The problem at this site on the toxin CcdB was how to grip a surface made largely of loops and long, charged side chains. Lysines and arginines sat among acidic residues and beside a small nonpolar patch, and any antibody Fv covering them had to compete with water.

Target sequence: MSQFAVYKNRDRASAKRFPYLLDVQHDFLSSLATRMVIPLGLKTTSSLAEQERLILSFKIEEHEVLLMTPQMAGVTLSQLGEQVDDLGYCRDDIVGAMDFLLFGY

Starting Fv: VH: QVELVQSGAEVKKPGESLKISCKGSGYTSFVDFAGWVRQAPGKGLEWMGEIQISDGGTEYSPSFQGQVTISADKSISTAYLQWSSLKASDTAMYYCARTLEENGVFEYWGQGTLVTVSS VL: DIALTQPASVSGSPGQSITISCTGTSSDPRFMNYVSWYQQHPGKAPKLMIYEVNKRPSGVSNRFSGSKSGNTASLTISGLQAEDEADYYCSSYSSSTKLEVFGGGTKLTVL

Modelled complex:
């Protein structure tokens, strides 16, 4: 597991709304029983729209997804499925979205 | 139109292996779970486990962990349930069920596969 | 840890309403939010009647309704008909453990 890795969501109750989970927890804190994640929802079916700085869009596998920043949550490690991508190259935008959510900047 | 077709009834002896199948058609979803449910004669429904078809990730009921293997071939939209060594107590109807809605509920069910294990 | 308890049988007369209960044991307050109800006639596969406590799939009669209070979910069948005679199972999915569980089933007899 690593920060900004993208995993498939293994929670059947939410997997169709949020097919992927973005790990945003720092690797220094990898001994915890949980990971802090931001769900990635399908752009075509999500309740949120793309919004500058807060709700970002990415392409994961062949799907357009939205960073559902307001729905950031801690999840157990068993909820993290196969790693399918890594968004480390977008670190500044993702951290910026979290900063905007939490602090207004 | 969604359809789930399971493999045919099986008559086996204790100790034999078996792999049964459940093929889905009439839909496309990259997030698709297949579950296996056992019903022994005259008994209720028991969830055995499930597989996410797209990545092969499995979850097993504690009662069935290590007793069966659930697998899938996503290229033909098919889930499998497999025993390496059948027991007489494995005699039951086995249903597959699949999710196609955003809520992850088993809406679609196959016709069932009757497995009979006797000497 | 997670279990669902149903009465073994219930009965009613044509035209009446009946209620089948399903009580959960989970400490997760969200567990009973995922209750589904299945109808099974003899020799047939289960059919989904209710999901997420009170939602009906397309094609299911509005005579079937669901509710919950605390750790108990209920399936209510109004205007009881002969074809409603079947076994009824509740089930629920635990997001924390990713396990599904079925209740023991309730045999509905229409007199």
């Amino acid at each position: 597991m690593s920060q900004f890795a993208v995993y498939k969501n293994r929670d059947r109750a939410s997997a169709k709304r949020f097919p992927y989970l973005l790990d945003v927890q720092h690797d220094f804190l990898s001994s915890l029983a949980t990971r802090m994640v931001i769900p990635l929802g399908l752009k075509t079916t999500s309740s949120l729209a793309e919004q500058e700085r807060l709700i970002l869009s990415f392409k994961i596998e062949e799907h357009e997804v939205l960073l559902m920043t307001p729905q950031m949550a801690g999840v157990t490690l068993s909820q993290l499925g196969e790693q399918v991508d890594d968004l480390g190259y977008c670190r500044d935008d993702i951290v910026g979205a979290m900063d905007f959510l939490l602090f207004g900047y | 139109q969604v359809e789930l077709v399971q493999s045919g009834a099986e008559v086996k002896k204790p100790g034999e292996s078996l792999k049964i199948s459940c093929k889905g058609s009439g839909y496309t979803s990259f997030v698709d779970f297949a579950g296996w449910v056992r019903q022994a004669p005259g008994k209720g429904l028991e969830w055995m486990g499930e597989i996410q078809i797209s990545d092969g990730g499995t979850e097993y009921s504690p009662s069935f962990q290590g007793q069966v293997t659930i697998s899938a071939d996503k290229s033909i939209s098919t889930a499998y349930l497999q025993w390496s060594s059948l027991k007489a107590s494995d005699t039951a109807m086995y249903y597959c069920a699949r999710t196609l809605e955003e809520n992850g509920v088993f809406e679609y069910w196959g016709q069932g596969t009757l497995v009979t294990v006797s000497s | 840890d997670i279990a669902l308890t149903q009465p073994a049988s219930v009965s009613g007369s044509p035209g009446q309403s009946i209620t089948i209960s399903c009580t959960g044991t989970s400490s997760d307050p969200r567990f009973m939010n995922y209750v589904s109800w299945y109808q099974q006639h003899p020799g047939k596969a289960p059919k989904l009647m209710i999901y997420e406590v009170n939602k009906r799939p397309s094609g299911v009669s509005n005579r079937f309704s669901g509710s919950k209070s605390g750790n108990t979910a209920s399936l209510t069948i109004s205007g009881l008909q002969a074809e409603d005679e079947a076994d009824y199972y509740c089930s629920s999915y635990s997001s924390s453990t990713k396990l599904e569980v079925f209740g023991g089933g309730t045999k509905l007899t229409v007199l």

All structures and binding effects here were computed, and none was measured in a lab. Binder residues are marked HC (heavy chain) or LC (light chain), and numbered residues without a prefix belong to CcdB. Numbering runs sequentially along each chain and follows no antibody scheme. Each variant was compared with the parent sequence, meaning the best design up to that point.

HC Phe33 to Lys replaced a CDR-H1 ring that lay against Arg12 and Ala15. Predicted affinity was flagged as sharply down. The variant had no reliable bound structure, so its contacts could not be read. Losing the ring and bringing a positive charge near Arg12 probably both hurt.

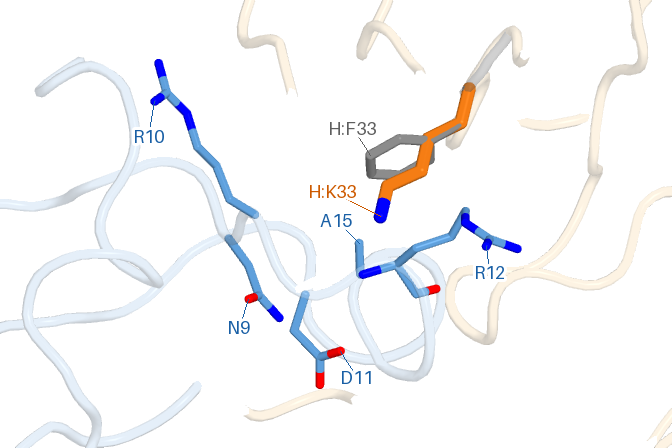
HC Phe33 to Lys, laid onto the parent's pose near Arg12 and Ala15, with the old side chain gray, the new one orange and target residues blue. In every panel, a dashed line is a polar contact in that particular model; the text counts only contacts that most of the models share.

HC Asp55 to Glu lengthened a CDR-H2 acid that touched Lys8 and sat against the like-charged Glu82. Scored against the target, the variant showed essentially no change in predicted affinity. Glutamate kept the Lys8 contact and moved clear of Glu82, perhaps trading some packing for less repulsion. The parent sequence stayed as it was.

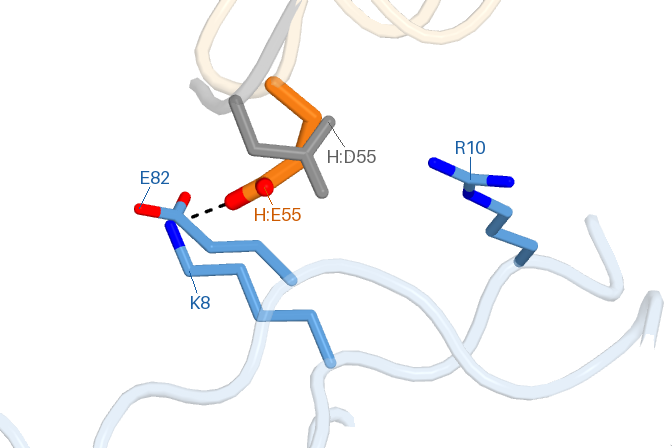
HC Asp55 to Glu beside Lys8, Arg10 and Glu82.

HC Gln52 to Tyr changed a CDR-H2 residue that only grazed Asn9 and Arg10. With tyrosine present, the binder's hold was expected to tighten greatly. The ring settled against Lys8 and Arg10, and HC Phe33 also reached Arg10. A broad aromatic face likely suited the long hydrocarbon stems of these basic residues. This variant became the parent sequence.

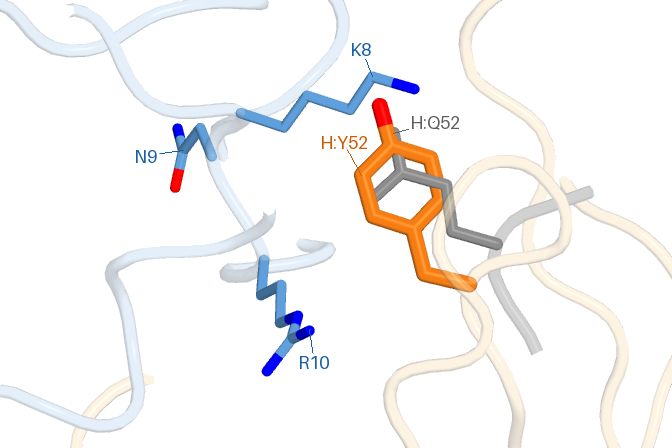
HC Gln52 to Tyr with Lys8, Asn9 and Arg10.

HC Asp55 to Ile removed an acid that, in the new parent, formed a salt bridge with Arg10, touched Glu82 and hydrogen bonded to its backbone. Computed affinity went far down. Isoleucine leaned on Lys8 and Arg10, while Arg10 paired with HC Glu59 and left the rings of HC Phe33 and HC Tyr52. The aspartate had apparently been positioning that arginine, and it was retained.

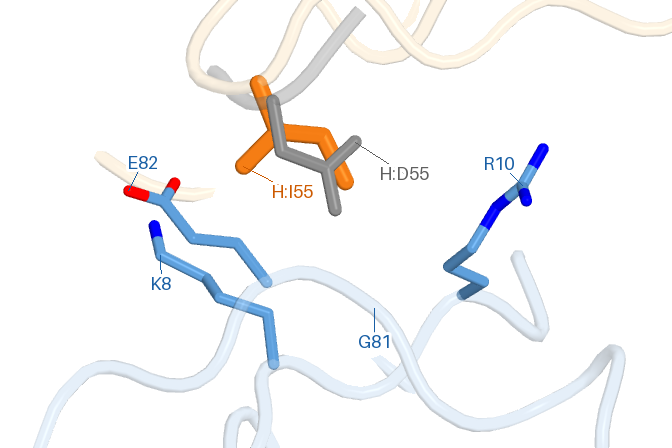
HC Asp55 to Ile among Lys8, Arg10, Gly81 and Glu82.

HC Val31 to Ile added one carbon to a CDR-H1 side chain resting on Ala15 and Lys16. Against the target, this variant had about the same predicted affinity. Isoleucine kept both contacts and reached Pro19, but that extra touch seemed to be worth little, and valine stayed.

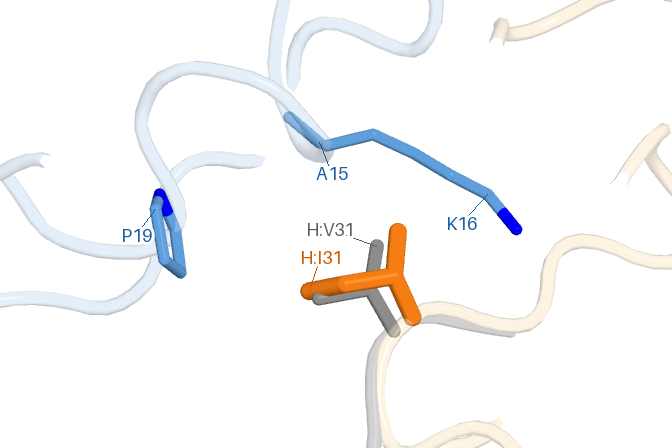
HC Val31 to Ile next to Ala15, Lys16 and Pro19.

HC Phe33 to Trp enlarged the ring that now met Arg10, Arg12 and Ala15. With this mutation in place, the modelled hold loosened. Tryptophan kept those partners and added Asp11, so the contacts did not explain the loss. The bulkier indole may have fitted with some strain.

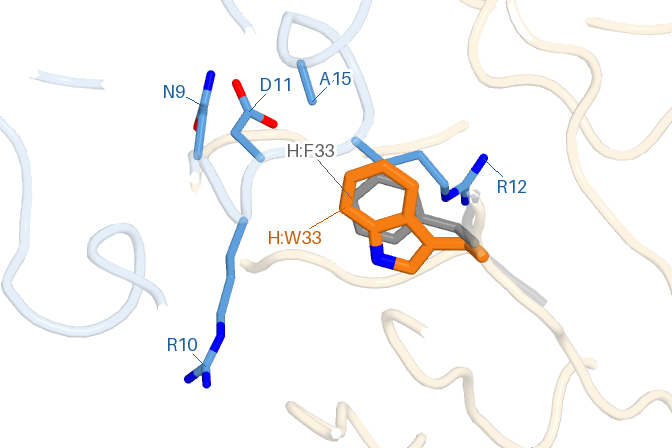
HC Phe33 to Trp with Arg10, Asp11, Arg12 and Ala15.

HC Phe30 to Tyr put a hydroxyl on the CDR-H1 ring seated against Pro19, Leu42 and His63. The affinity prediction came back down. The ring kept its neighbours and gained a hydrogen bond to the Lys16 backbone. That bond possibly failed to repay the cost of stripping water from a hydroxyl in mostly nonpolar surroundings.

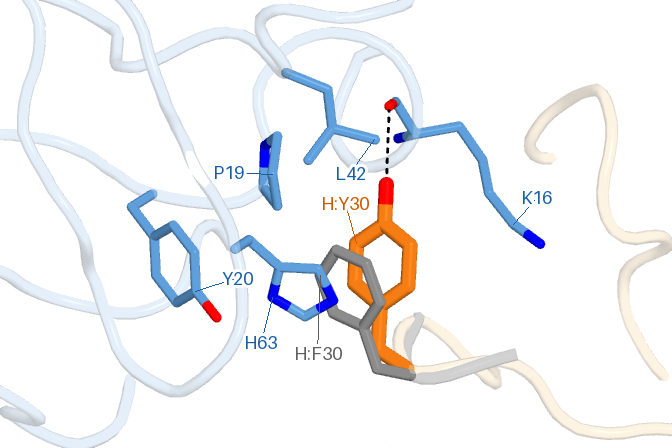
HC Phe30 to Tyr near Lys16, Pro19, Leu42 and His63.

HC Asp55 to Trp placed a large aromatic where the acid had linked Arg10 and the Glu82 backbone. Scored against CcdB, it gave a predicted loss in affinity. Tryptophan spread over Lys8, Arg10, Gly81 and Glu82 and hydrogen bonded to Glu82. Arg10 again left HC Phe33 and HC Tyr52, this time for HC Glu59 and LC Lys98. The new contacts probably made up only part of the original salt bridge's value.

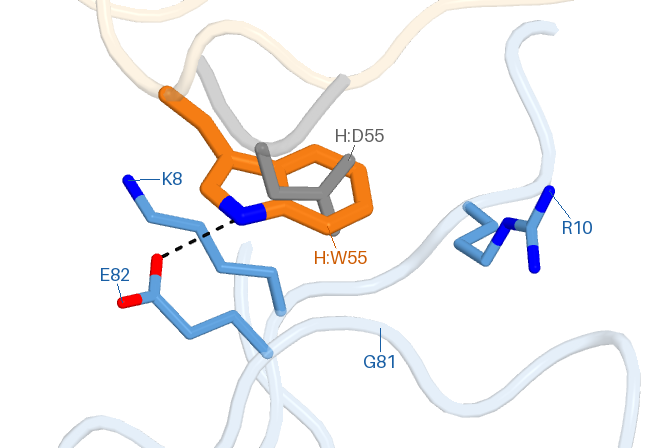
HC Asp55 to Trp with Lys8, Arg10, Gly81 and Glu82.

HC Asp55 to Tyr exchanged the same partner of Arg10 and Glu82 for a smaller aromatic. Provided tyrosine was there, the hold was predicted to loosen greatly. It touched Lys8 and Glu82 without tryptophan's hydrogen bond, and Arg10 once more abandoned the two rings for HC Glu59. Packing alone appeared to be a poor substitute for the negative charge.

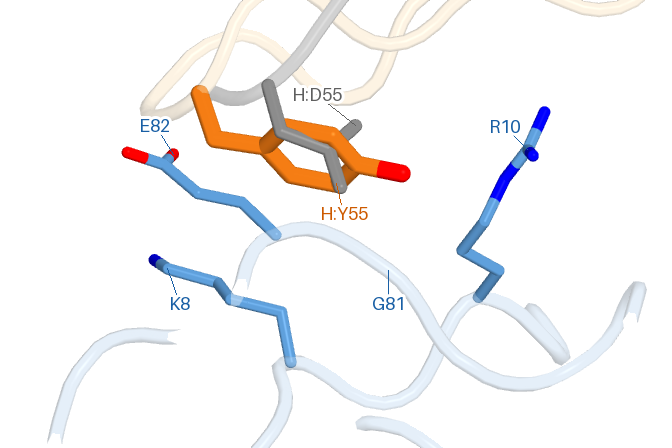
HC Asp55 to Tyr beside Lys8, Arg10, Gly81 and Glu82.

HC Gly57 to Leu added a side chain at a CDR-H2 position that just brushed Arg10. Predicted affinity was flagged as steeply down. Leucine pressed on Arg10, but HC Phe33 lost that arginine and HC Asp55 lost its bond to the Glu82 backbone. The added bulk likely disturbed the arrangement around Arg10, or the loop needed glycine's backbone freedom.

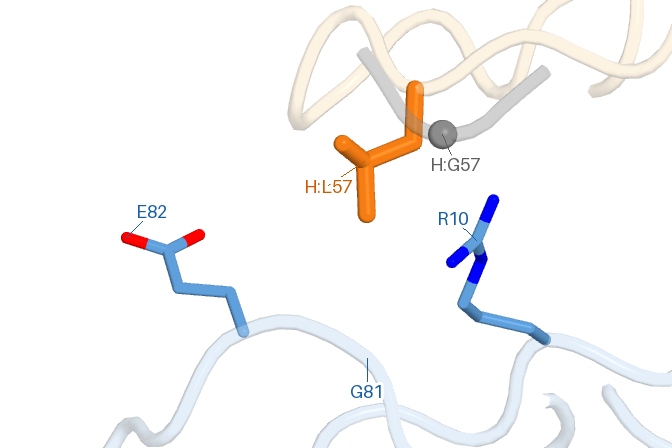
HC Gly57 to Leu near Arg10, Gly81 and Glu82.

HC Phe30 to Thr swapped the ring on Pro19, Leu42 and His63 for a short polar side chain. The variant showed a large loss in computed affinity. Threonine made only glancing contact with His63. Together with the tyrosine result, this suggested that the patch preferred something both large and nonpolar.

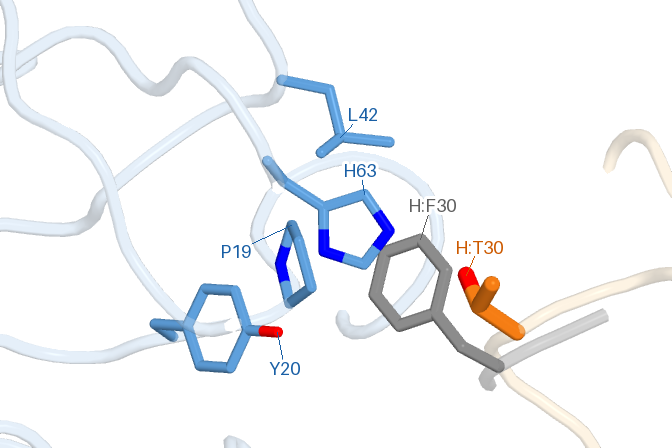
HC Phe30 to Thr with Pro19, Tyr20, Leu42 and His63.

HC Tyr52 to Asn replaced the ring lying against Lys8 and Arg10 with a small amide. With asparagine present, the hold was expected to become far looser. It found no stable contact with CcdB. HC Asp55 picked up Lys8 but lost its Arg10 salt bridge, HC Ser54 lost its bond to Lys8, and HC Phe33 lost Arg10. Tyrosine thus seemed to organize its neighbours' contacts as well as making its own.

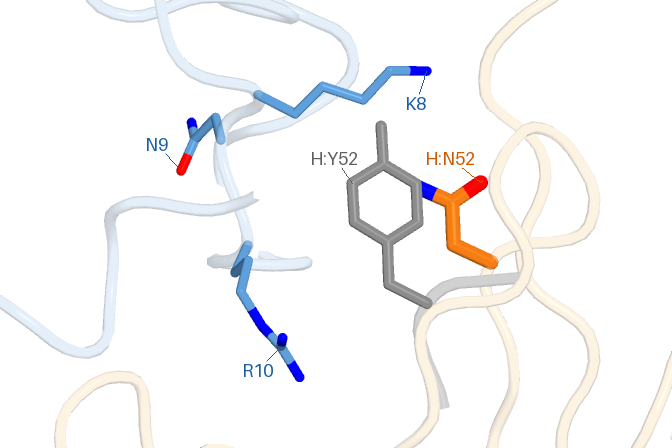
HC Tyr52 to Asn beside Lys8, Asn9 and Arg10.

HC Ser54 to Ile changed a CDR-H2 residue that hydrogen bonded to Lys8. Modelled affinity went a long way down. Isoleucine still touched the lysine, but the bond was gone. A charged amine presumably fared badly with hydrocarbon in place of a polar partner.

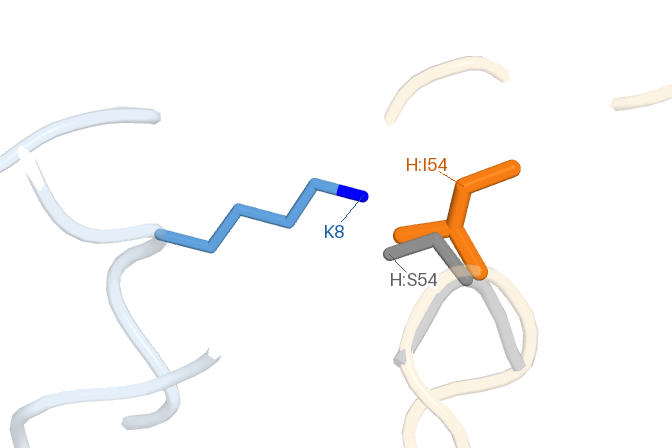
HC Ser54 to Ile next to Lys8.

LC Tyr93 to Trp altered a CDR-L3 residue that lay against Arg12 and Ala13 and hydrogen bonded to Asp11 and the Arg12 backbone. Assessed against the target, it brought a predicted loss in affinity. Tryptophan kept the packing but neither bond. LC Tyr34 also lost Ala13, LC Ser95 its bond to Asp11, and LC Lys98 its bond to the Ser78 backbone, suggesting that the larger ring had shifted the light chain's seating.

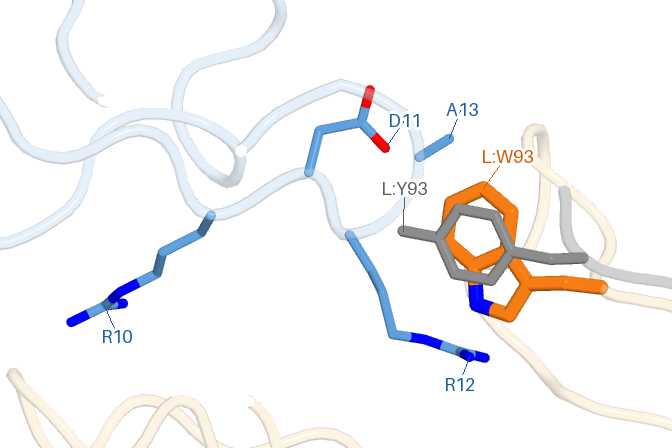
LC Tyr93 to Trp with Arg10, Asp11, Arg12 and Ala13.

LC Lys98 to Leu removed the charge from a CDR-L3 residue that hydrogen bonded to the Ser78 backbone. Provided leucine was present, the hold was predicted to tighten. It nestled against Arg10, Asp11 and Ser78, although the Ser78 bond disappeared, as did the one from LC Tyr93 to Asp11. Better packing and less positive charge near Arg10 plausibly outweighed those losses. The mutation joined the parent sequence.

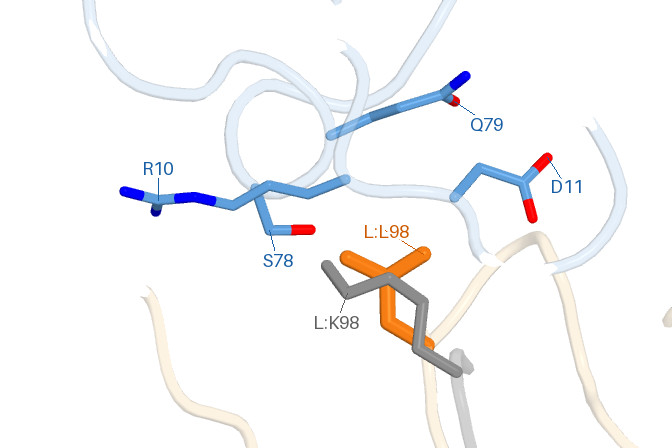
LC Lys98 to Leu among Arg10, Asp11, Ser78 and Gln79.

HC Gly57 to Ser put a small polar side chain at the position skimming Arg10. The predicted affinity flag pointed down. Serine itself hardly met the arginine, yet Arg10 left HC Phe33, HC Tyr52 and HC Asp55 for HC Glu59, and HC Asp55 ended up near the like charge of Glu82. As with leucine, replacing glycine seemed to unsettle this corner.

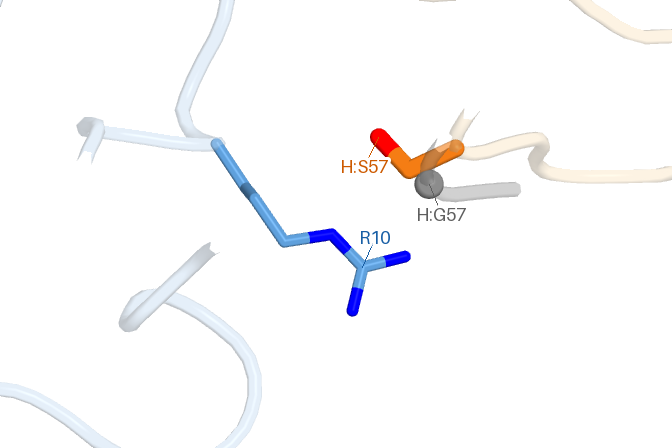
HC Gly57 to Ser beside Arg10.

HC Leu100 to Gly deleted the side chain of a CDR-H3 residue that bonded to Lys16 through its backbone. Scored against the target, the variant gave a gain in predicted affinity. The original bond remained, and Lys16 acquired hydrogen bonds with HC Tyr27 and the HC Asn103 backbone. Glycine probably let the loops close more snugly around the lysine. This mutation was also carried forward.

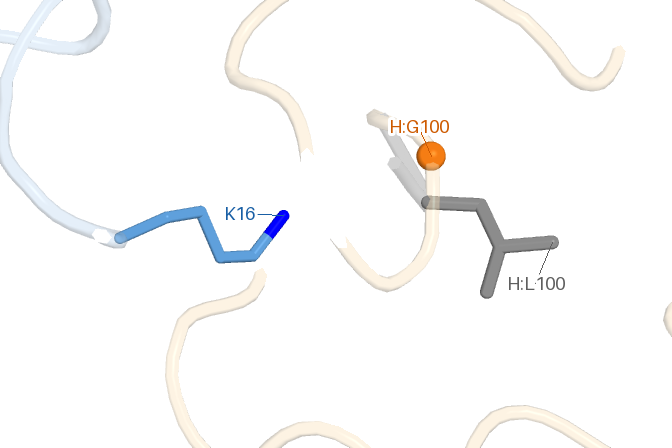
HC Leu100 to Gly next to Lys16.

HC Phe33 to Asp put an acid in place of the ring contacting Arg10, Arg12 and Ala15. With aspartate there, the modelled hold loosened greatly. It formed a salt bridge with Arg12, and HC Tyr52 bonded to the Arg10 backbone, but the ring's packing vanished. HC Val31 also came off Ala15 and Lys16, and HC Tyr27 lost Lys16. Arg12 already had acidic partners in HC Glu50 and LC Glu100, so another likely added little.

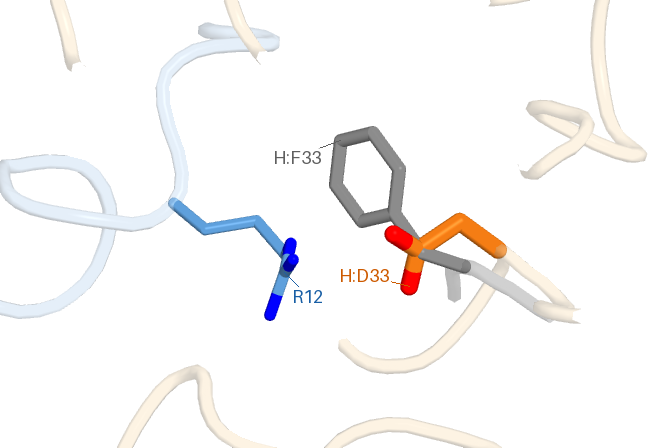
HC Phe33 to Asp near Arg12, with the parent laid onto the variant's pose.

The best design overall combined HC Gln52 to Tyr, LC Lys98 to Leu and HC Leu100 to Gly. It was predicted to bind far better than the starting Fv, with a confidently modelled interface.

Final Fv: VH: QVELVQSGAEVKKPGESLKISCKGSGYTSFVDFAGWVRQAPGKGLEWMGEIYISDGGTEYSPSFQGQVTISADKSISTAYLQWSSLKASDTAMYYCARTGEENGVFEYWGQGTLVTVSS VL: DIALTQPASVSGSPGQSITISCTGTSSDPRFMNYVSWYQQHPGKAPKLMIYEVNKRPSGVSNRFSGSKSGNTASLTISGLQAEDEADYYCSSYSSSTLLEVFGGGTKLTVL

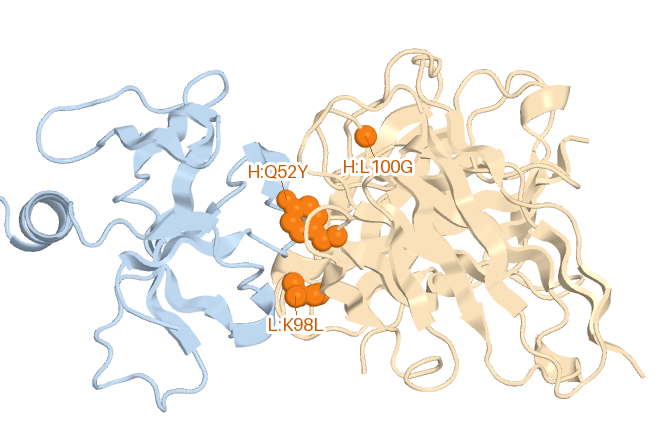
The whole final complex, with CcdB pale blue, the binder pale orange and side chains that differ from the start as orange spheres.

The predictions favored aromatic rings of a particular size at the core of the interface: HC Phe30 on the Pro19, Tyr20, Leu42 and His63 patch, HC Phe33 against Arg10, Arg12 and Ala15, HC Tyr52 on Lys8, and LC Tyr93 on Arg12 and Ala13. The best model also gave each of these basic residues polar partners, with HC Ser54 for Lys8, HC Asp55 for Arg10, and the unmutated HC Glu50 and LC Glu100 for Arg12. Glycine was preferred at HC 57 and at HC 100, where nearby backbone groups held Lys16, and leucine was preferred to lysine at LC 98. HC 31 accepted valine or isoleucine, and HC 55 accepted either acid in the starting background.

The predictions argued against enlarging HC Phe33 or LC Tyr93 to tryptophan, adding a hydroxyl to HC Phe30, trading the heavy-chain rings for small polar or charged residues, and putting hydrophobic bulk at HC 54, 55 or 57. An extra contact was rarely enough on its own, especially when it cost neighbouring residues their hold on Arg10.